Nanobody maturation against a DNA primase/nucleoside triphosphatase C-terminal domain from Arthrobacter sp. ISL-30

Target, the DNA primase/nucleoside triphosphatase C-terminal domain-containing protein (possibly one domain of it): MSQSRFRKFLADCIEKDGDPSVGLTPDELYGVYTSWCLIQRLEPESAKAFWAGMRANGIGPHQVNHRIVCPTLRMRGPAAADYILASQPDLI
Starting binder, a nanobody (VHH): QVQLQESGGGLVQAGGSLRLSCAASGSVSDIIYFGWYRQAPGKEREQVAGILGSGRTIYADSVKGRFTISRDNDTVYLQMNSLKPEDTAVYYCAAIVAYYGGRYHPYYYWGQGTQVTVSS

Here is the predicted structure of the unmutated complex.
Amino acid sequence: MSQSRFRKFLADCIEKDGDPSVGLTPDELYGVYTSWCLIQRLEPESAKAFWAGMRANGIGPHQVNHRIVCPTLRMRGPAAADYILASQPDLI
Amino acid sequence: QVQLQESGGGLVQAGGSLRLSCAASGSVSDIIYFGWYRQAPGKEREQVAGILGSGRTIYADSVKGRFTISRDNDTVYLQMNSLKPEDTAVYYCAAIVAYYGGRYHPYYYWGQGTQVTVSS
């Protein structure tokens, strides 16, 4: 598995926010990763390989306020915009 | 907060061209989508063109090949060529701002609109 790919994904698409209400569900994090892969013209790794890569970068799901999230992460950038609009096409 | 200001509307003969501009100010870094919409009297507002944060573009079928949306920093343009009387409408710039990660609340911002009138 390619750790440099996952580090580039995180640098391009994810930022930390110390607000305790901020966090991404596992599906949201993998979803924005798949959108990033499409922009990069890459085939996404399986969810299993992706989550092994996220754990290697210190990212994993936790229970926070009755939600399962990767805490303090929010999405940003072009792939996040595409993911949000693809998952909610009625916004436009 | 985002403020949007349209300009460039006016009266033009059929077959002519206009270029609309939309200047965005405020918290522009969180804009995920800019769109141009139009509304003629007695009709529902319709999407004309859109541009995503990635640069990907969307067009209504009625304007494909004639209209081009583009973005330069915080200004969005709509180049309108081969204009027809049925393009007559008030044109609105819109922006969607969204934060994603537990604080996701899509917010829509609209300009005041600019009139485009295409005479035959």

DNA primases make the short primers from which DNA replication starts. The patch of the target considered here was built largely from helices, carrying T34, S35, L38, I39, P78, A80, A81, D82, I84, L85, A86 and L91. Short strands added E15, R74 and M75, and loops supplied R76, G77 and I92. Most of this surface is greasy, with a negative charge at D82 and a few polar or positively charged residues around the edges. Binder residues are numbered straight along the chain shown, not by an antibody scheme.

All the structures here were modelled, and every statement about binding is a prediction drawn from how good the modelled interface looked; nothing was measured. Each round tried one mutation on the parent sequence, meaning the best design so far. For the starting binder, the model gave no placement on the target that could be trusted, so the earliest rounds had no reliable contacts to reason from.

Round 1 tried Y104H, in CDR3, the longest of the binder's three loops. The note on Y104H was that it was predicted to weaken affinity for the target, and the parent sequence stayed as it was. Neither the tyrosine nor the histidine had a dependable position, so the contacts could not explain the result. One possible reason is that histidine is smaller and more polar than tyrosine, and so offers less to a greasy surface.

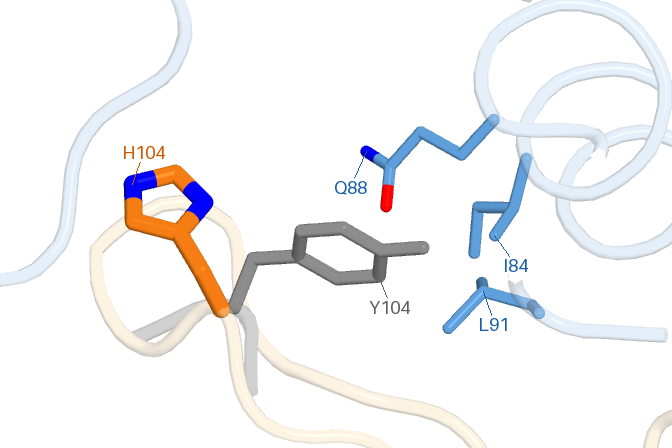
Close-up of Y104H, with the old side chain in gray, the new one in orange and target residues I84, Q88 and L91 in blue. In every panel, a dashed line is a polar contact in that particular model; the text follows the consensus of the predictions, so the two can differ.

Round 2 tried Y33D, in CDR1. With Y33D in place, the binder appeared, by prediction, to underperform the parent sequence, which was kept. Again there was no reliable placement before or after the change. The mutation swapped a large aromatic ring for a short, negatively charged side chain, and a charge of that kind probably suits a mostly hydrophobic patch poorly, especially one that already contains an aspartate.

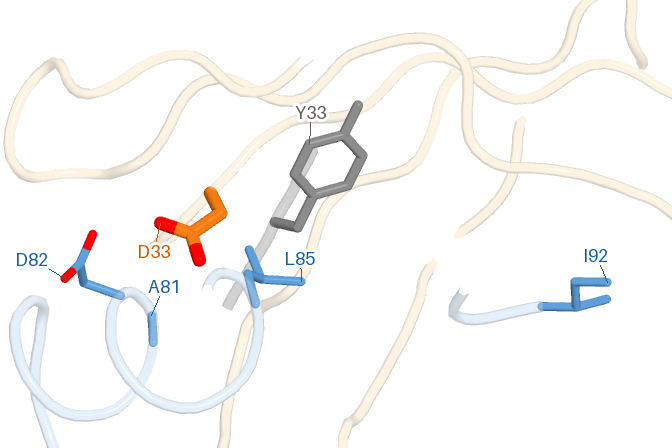
Close-up of Y33D, with target residues A81, D82, L85 and I92.

Round 3 tried S54Y, in CDR2. Under S54Y, interaction with the target was predicted to be unaffected, and the parent sequence was kept. Serine is small and polar, while tyrosine is bulky and aromatic, so a neutral result for such a large change is hard to read. With neither version confidently placed, the model could not show what residue 54 was doing, and the contacts offered no explanation.

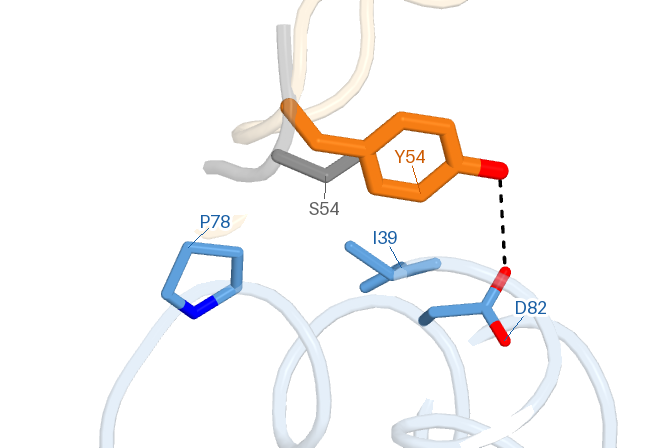
Close-up of S54Y, with target residues I39, P78 and D82.

Round 4 tried I32V, in CDR1. The affinity of the I32V variant was estimated to be higher than that of the parent sequence, so V32 was carried forward. The isoleucine had no trusted position, whereas the valine was placed with light contact to the target's A81 and L85. Valine keeps the greasy, branched character of isoleucine but is slightly smaller, which may have let this loop sit more comfortably against the helix. The contact was slight, so that reading is tentative.

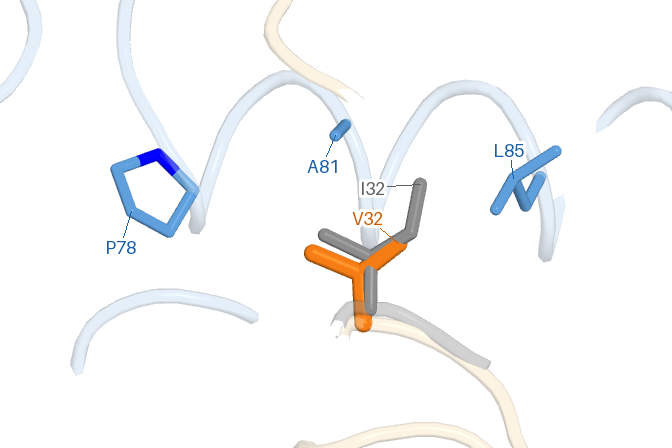
Close-up of I32V, the old binder laid onto the new pose, with target residues P78, A81 and L85.

Round 5 tried G53D, in CDR2. With G53D in place, the binder was predicted to underperform the parent sequence by a wide margin, and the mutation was dropped. In the parent sequence, the backbone of G53 made a hydrogen bond to the target's D82. With aspartate there, the model no longer gave a dependable pose. The likely problem was charge: the mutation put a negative side chain close to the target's own negative D82, and like charges repel.

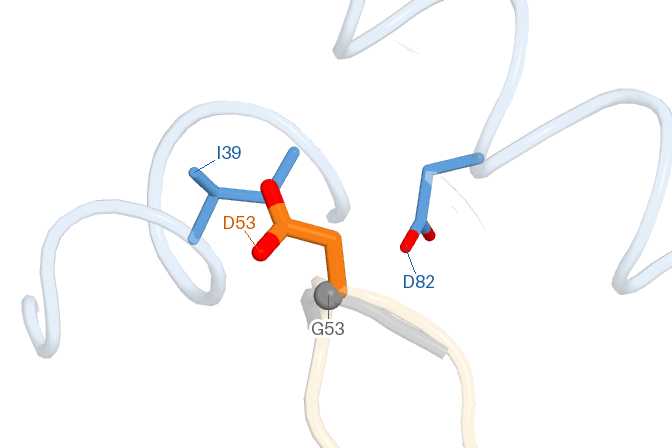
Close-up of G53D, the variant laid onto the earlier design's pose, with target residues I39 and D82.

Round 6 tried G53F at the same position. G53F seemed to diminish predicted affinity, plainly though less severely than G53D, and it was not kept. The phenylalanine did find a greasy neighbour, lying against the target's I39, but the backbone hydrogen bond from residue 53 to D82 was gone. Elsewhere, V32 came to rest on P78, L52 on D82, and the side chain of Y37 bonded to the backbone of I92. These gains did not show up in the outcome, perhaps because so large a ring was a poor fit here.

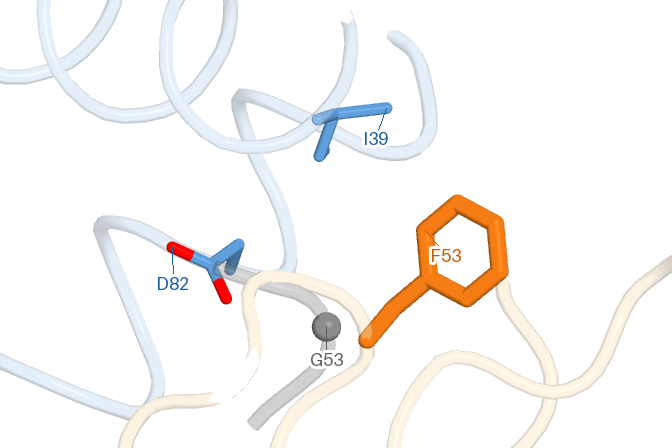
Close-up of G53F, with target residues I39 and D82.

Round 7 tried Y108D, near the end of CDR3. The note on Y108D was that it was expected to weaken affinity for the target, and the parent sequence was retained. The side chain of Y108 had made a hydrogen bond to the backbone of the target's L91, close to the end of the target chain. D108 held no lasting contact with the target. Aspartate is much shorter than tyrosine, so it probably could not reach the same partner.

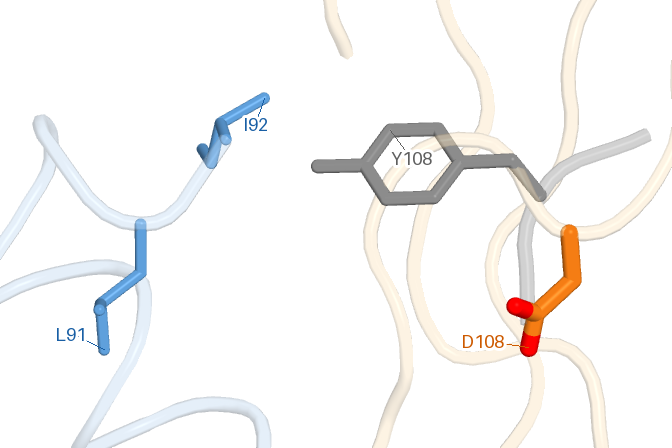
Close-up of Y108D, with target residues L91 and I92.

Round 8 tried G53I, returning to CDR2. With G53I in place, the binder appeared, by prediction, to outbind the parent sequence, and I53 was carried forward. Where glycine had offered only its backbone hydrogen bond to D82, the isoleucine side chain lay against the target's I39, P78 and D82. The likely gain was hydrophobic contact from a side chain of moderate size, without the charge of aspartate or the bulk of phenylalanine.

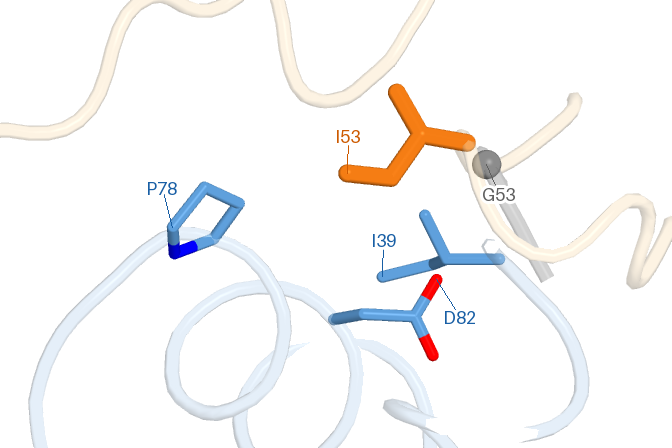
Close-up of G53I, with target residues I39, P78 and D82.

Round 9 tried Y100V, in CDR3. Under Y100V, interaction with the target was predicted to be strongly favoured, and V100 joined the parent sequence. The tyrosine had rested on the target's G77 and A81. The valine instead nestled among M75, R76, A80 and A81, and its backbone formed a hydrogen bond with the backbone of G77. I96, also in CDR3, now touched L85. A compact greasy side chain probably suited this stretch, with its small alanines, better than a large ring did.

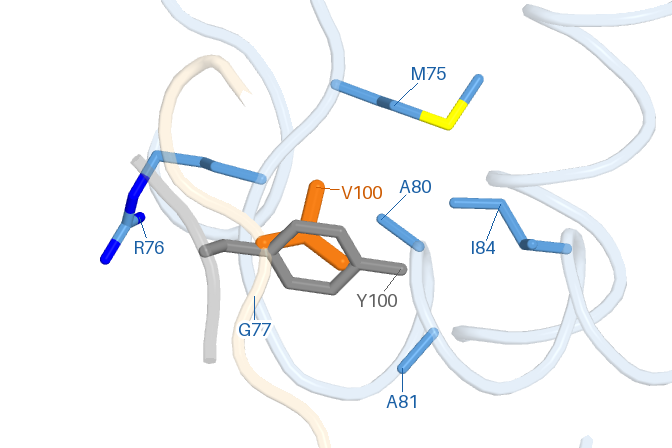
Close-up of Y100V, with target residues M75, R76, G77, A80, A81 and I84.

Round 10 tried I53G, which put glycine back at position 53, now alongside V100. The affinity of the I53G variant was estimated to be far lower than that of the parent sequence, so I53 stayed. Its contacts with I39, P78 and D82 shrank to a faint touch on I39 and D82. R56 also came away from L38 and I96 from L85, while Y104 gained contact with L85. Removing the side chain probably cost hydrophobic contact and may have loosened the neighbouring residues too.

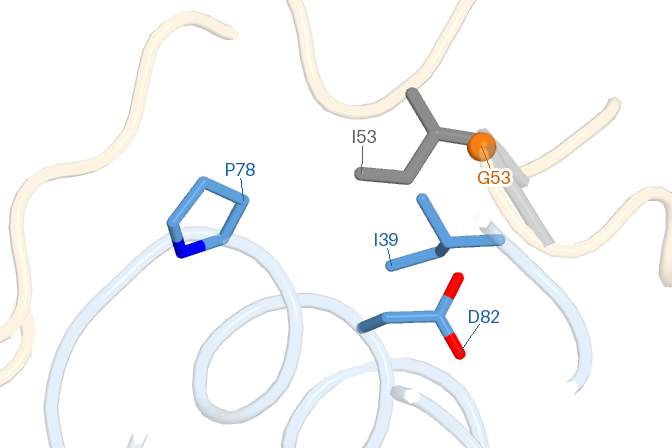
Close-up of I53G, with target residues I39, P78 and D82.

Round 11 tried S54Y a second time, now on a parent sequence with a well-defined pose. With S54Y in place, the binder was predicted to underperform the parent sequence by a wide margin, and S54 stayed. The serine lay against the target's L38 and hydrogen-bonded to D82 through both its backbone and its side chain. With tyrosine, the trusted pose disappeared. Tyrosine also carries a hydroxyl, so size is the likelier culprit: the bulky ring probably did not fit where the small serine had sat. The earlier neutral result came from a parent sequence with no reliable placement, so it said little about this site.

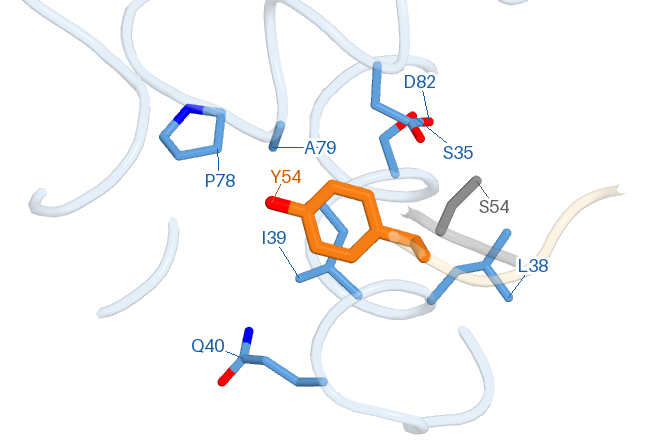
Close-up of S54Y, the variant laid onto the earlier design's pose, with target residues S35, L38, I39, Q40, P78, A79 and D82.

Round 12 tried G101N, in CDR3 beside V100. G101N seemed to leave predicted affinity intact, and the parent sequence was kept. The glycine had only grazed the target's E15, R74 and R76. With asparagine, the backbone of residue 101 made a hydrogen bond to R74, and the backbone of neighbouring G102 made one with the backbone of M75. These extra bonds brought no predicted benefit, and the contacts do not show why.

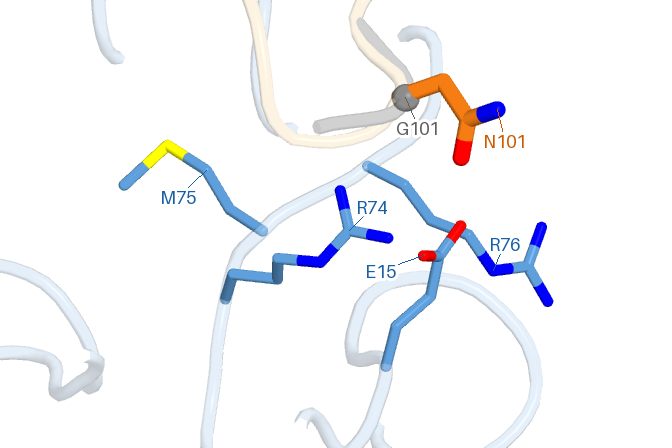
Close-up of G101N, with target residues E15, R74, M75 and R76.

Round 13 tried S54A, in CDR2. The note on S54A was that it was predicted to weaken affinity for the target severely, and S54 was retained. Alanine kept the contact with L38 and the backbone hydrogen bond to D82, but the side-chain hydrogen bond to D82 was lost. R56 also gave up its hydrogen bond to S35 and its contact with L38, while Y104 gained L85. Alanine is close to serine in size but has no hydroxyl, so the missing polar group was probably important, though the shift at R56 may have added to the loss.

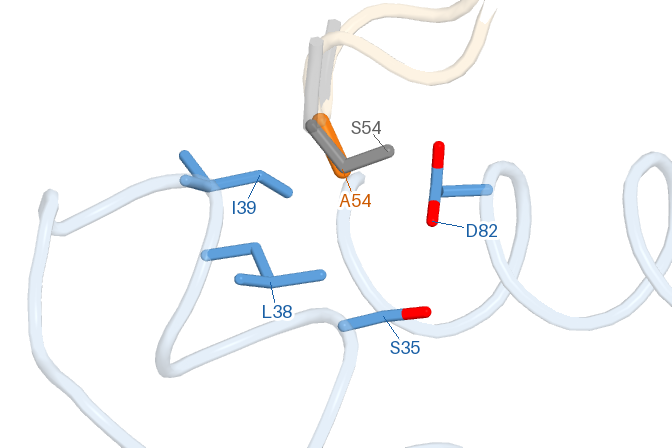
Close-up of S54A, with target residues S35, L38, I39 and D82.

Round 14 tried V100T, in CDR3. With V100T in place, the binder appeared, by prediction, to underperform the parent sequence, and V100 stayed. The valine's contacts with M75, R76, A80 and A81, along with its backbone hydrogen bond to G77, gave way to no stable contact at all. Y104 moved from L91 to A81. Threonine is nearly the same shape as valine but carries a hydroxyl, so the likely reason is that this spot calls for a greasy side chain, not merely a small branched one.

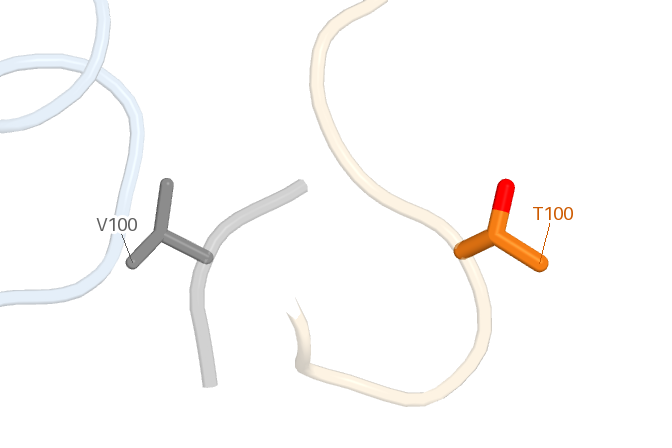
Close-up of V100T, the old binder laid onto the new pose, with no target residue close enough to be drawn.

Round 15 tried R56I, in CDR2. Under R56I, interaction with the target was predicted to be disfavoured, and R56 was kept. The arginine formed a salt bridge with D82, hydrogen-bonded to S35 and rested its long side chain on L38 and A86. The isoleucine only brushed L38 and A86. Isoleucine has no charge to pair with D82, which probably accounts for the loss even though the surrounding surface is partly greasy.

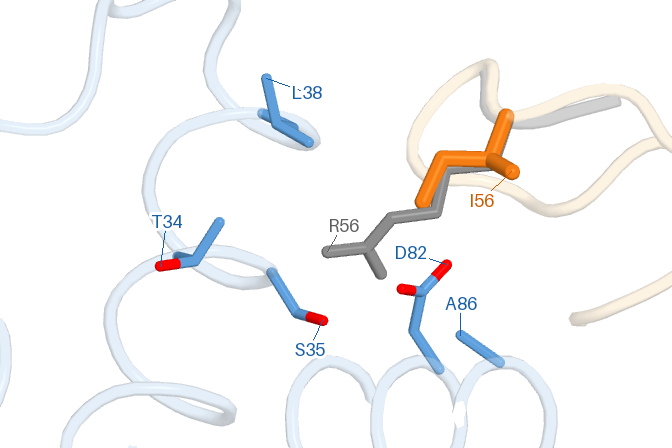
Close-up of R56I, with target residues T34, S35, L38, D82 and A86.

Round 16 tried L52S, also in CDR2. The affinity of the L52S variant was estimated to be far lower than that of the parent sequence, and L52 stayed. The leucine had sat against the target's L85 and A86, both hydrophobic. With serine, the model lost its confident pose. Serine is smaller and polar, so it probably could not replace the greasy contact that leucine gave.

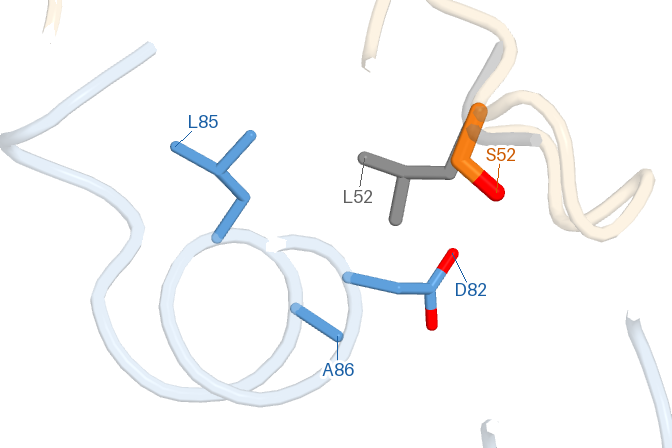
Close-up of L52S, the variant laid onto the earlier design's pose, with target residues D82, L85 and A86.

Round 17 tried I53V, in CDR2. With I53V in place, the binder was predicted to match the parent sequence, which was left unchanged. The valine still lay against the target's I39 and D82 but no longer reached P78. Both side chains are branched and hydrophobic, and that shared character was probably enough here, with the contact to P78 adding little.

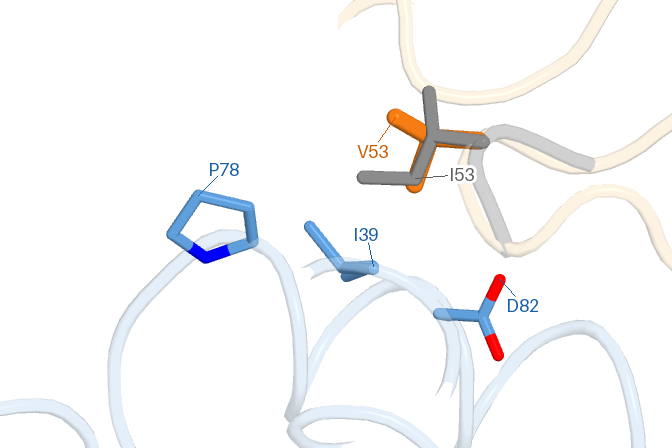
Close-up of I53V, with target residues I39, P78 and D82.

Round 18 tried Y33F, in CDR1. Y33F seemed to leave predicted affinity intact, and the parent sequence was kept. Tyrosine and phenylalanine both rested on the target's I92. The mutation removed only the hydroxyl, which made no recorded contact with the target, so the aromatic ring was probably the part that mattered.

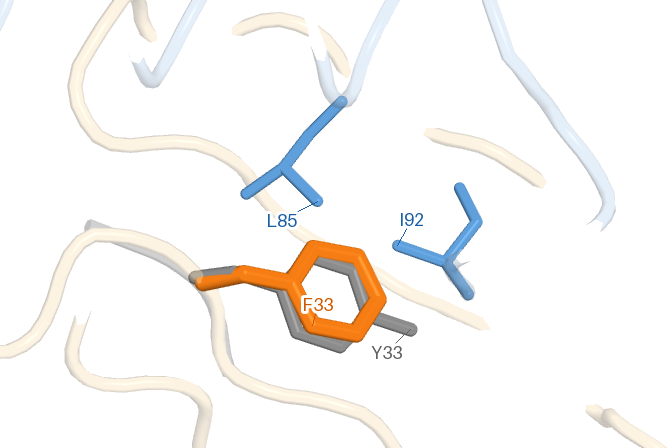
Close-up of Y33F, with target residues L85 and I92.

The overall best design was therefore the starting binder with I32V/G53I/Y100V. It was predicted to be far better than the start, and its modelled pose was a confident one.

Best design: QVQLQESGGGLVQAGGSLRLSCAASGSVSDIVYFGWYRQAPGKEREQVAGILISGRTIYADSVKGRFTISRDNDTVYLQMNSLKPEDTAVYYCAAIVAYVGGRYHPYYYWGQGTQVTVSS

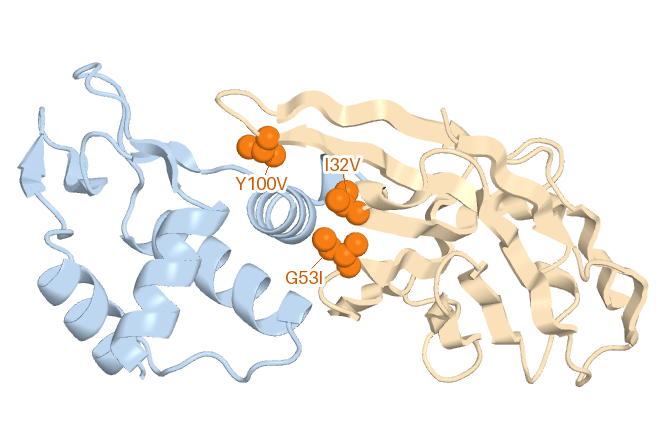
The whole complex, with the target in pale blue, the binder in pale orange and the side chains that differ from the start as orange spheres.

What this target wants from a binder, as far as the predictions go, is a greasy surface with a few well-placed polar groups aimed at D82. CDR2 carried much of the interface. At position 52, the predictions favor leucine against L85 and A86, and a switch to serine was very costly. At position 53, they favor a branched hydrophobic side chain: isoleucine and valine came out level, while glycine was much poorer in the matured design. Aspartate and phenylalanine also fared badly there, though they were tested in an earlier parent sequence.

The other half of CDR2 dealt with D82. Position 54 favors serine, which is small enough to fit and has a hydroxyl to bond with the aspartate; alanine lacked the second quality and tyrosine probably the first. Position 56 favors arginine, whose positive charge pairs with D82 while its length covers L38 and A86. Negative charge is best kept away from D82, as G53D suggested.

In CDR3, position 100 favors valine against M75, R76, A80 and A81. The larger tyrosine and the more polar threonine were both predicted to be worse. Position 108 favors tyrosine, whose side chain bonded to the backbone of L91, over aspartate. Y104 lay against I84 and L91 in the best design, and histidine looked worse there, but that test was made before any pose could be trusted. Position 101 accepted glycine or asparagine equally well, so it seems a poor place to look for gains.

In CDR1, position 33 favors an aromatic ring over I92, with or without a hydroxyl, and aspartate looked unsuitable in an early test. Valine at position 32, resting on A81, was preferred to isoleucine, though no other residue was tried. I96, against L85, and Y37, against I92, also belonged to the modelled interface, but neither was mutated, so their importance remains open.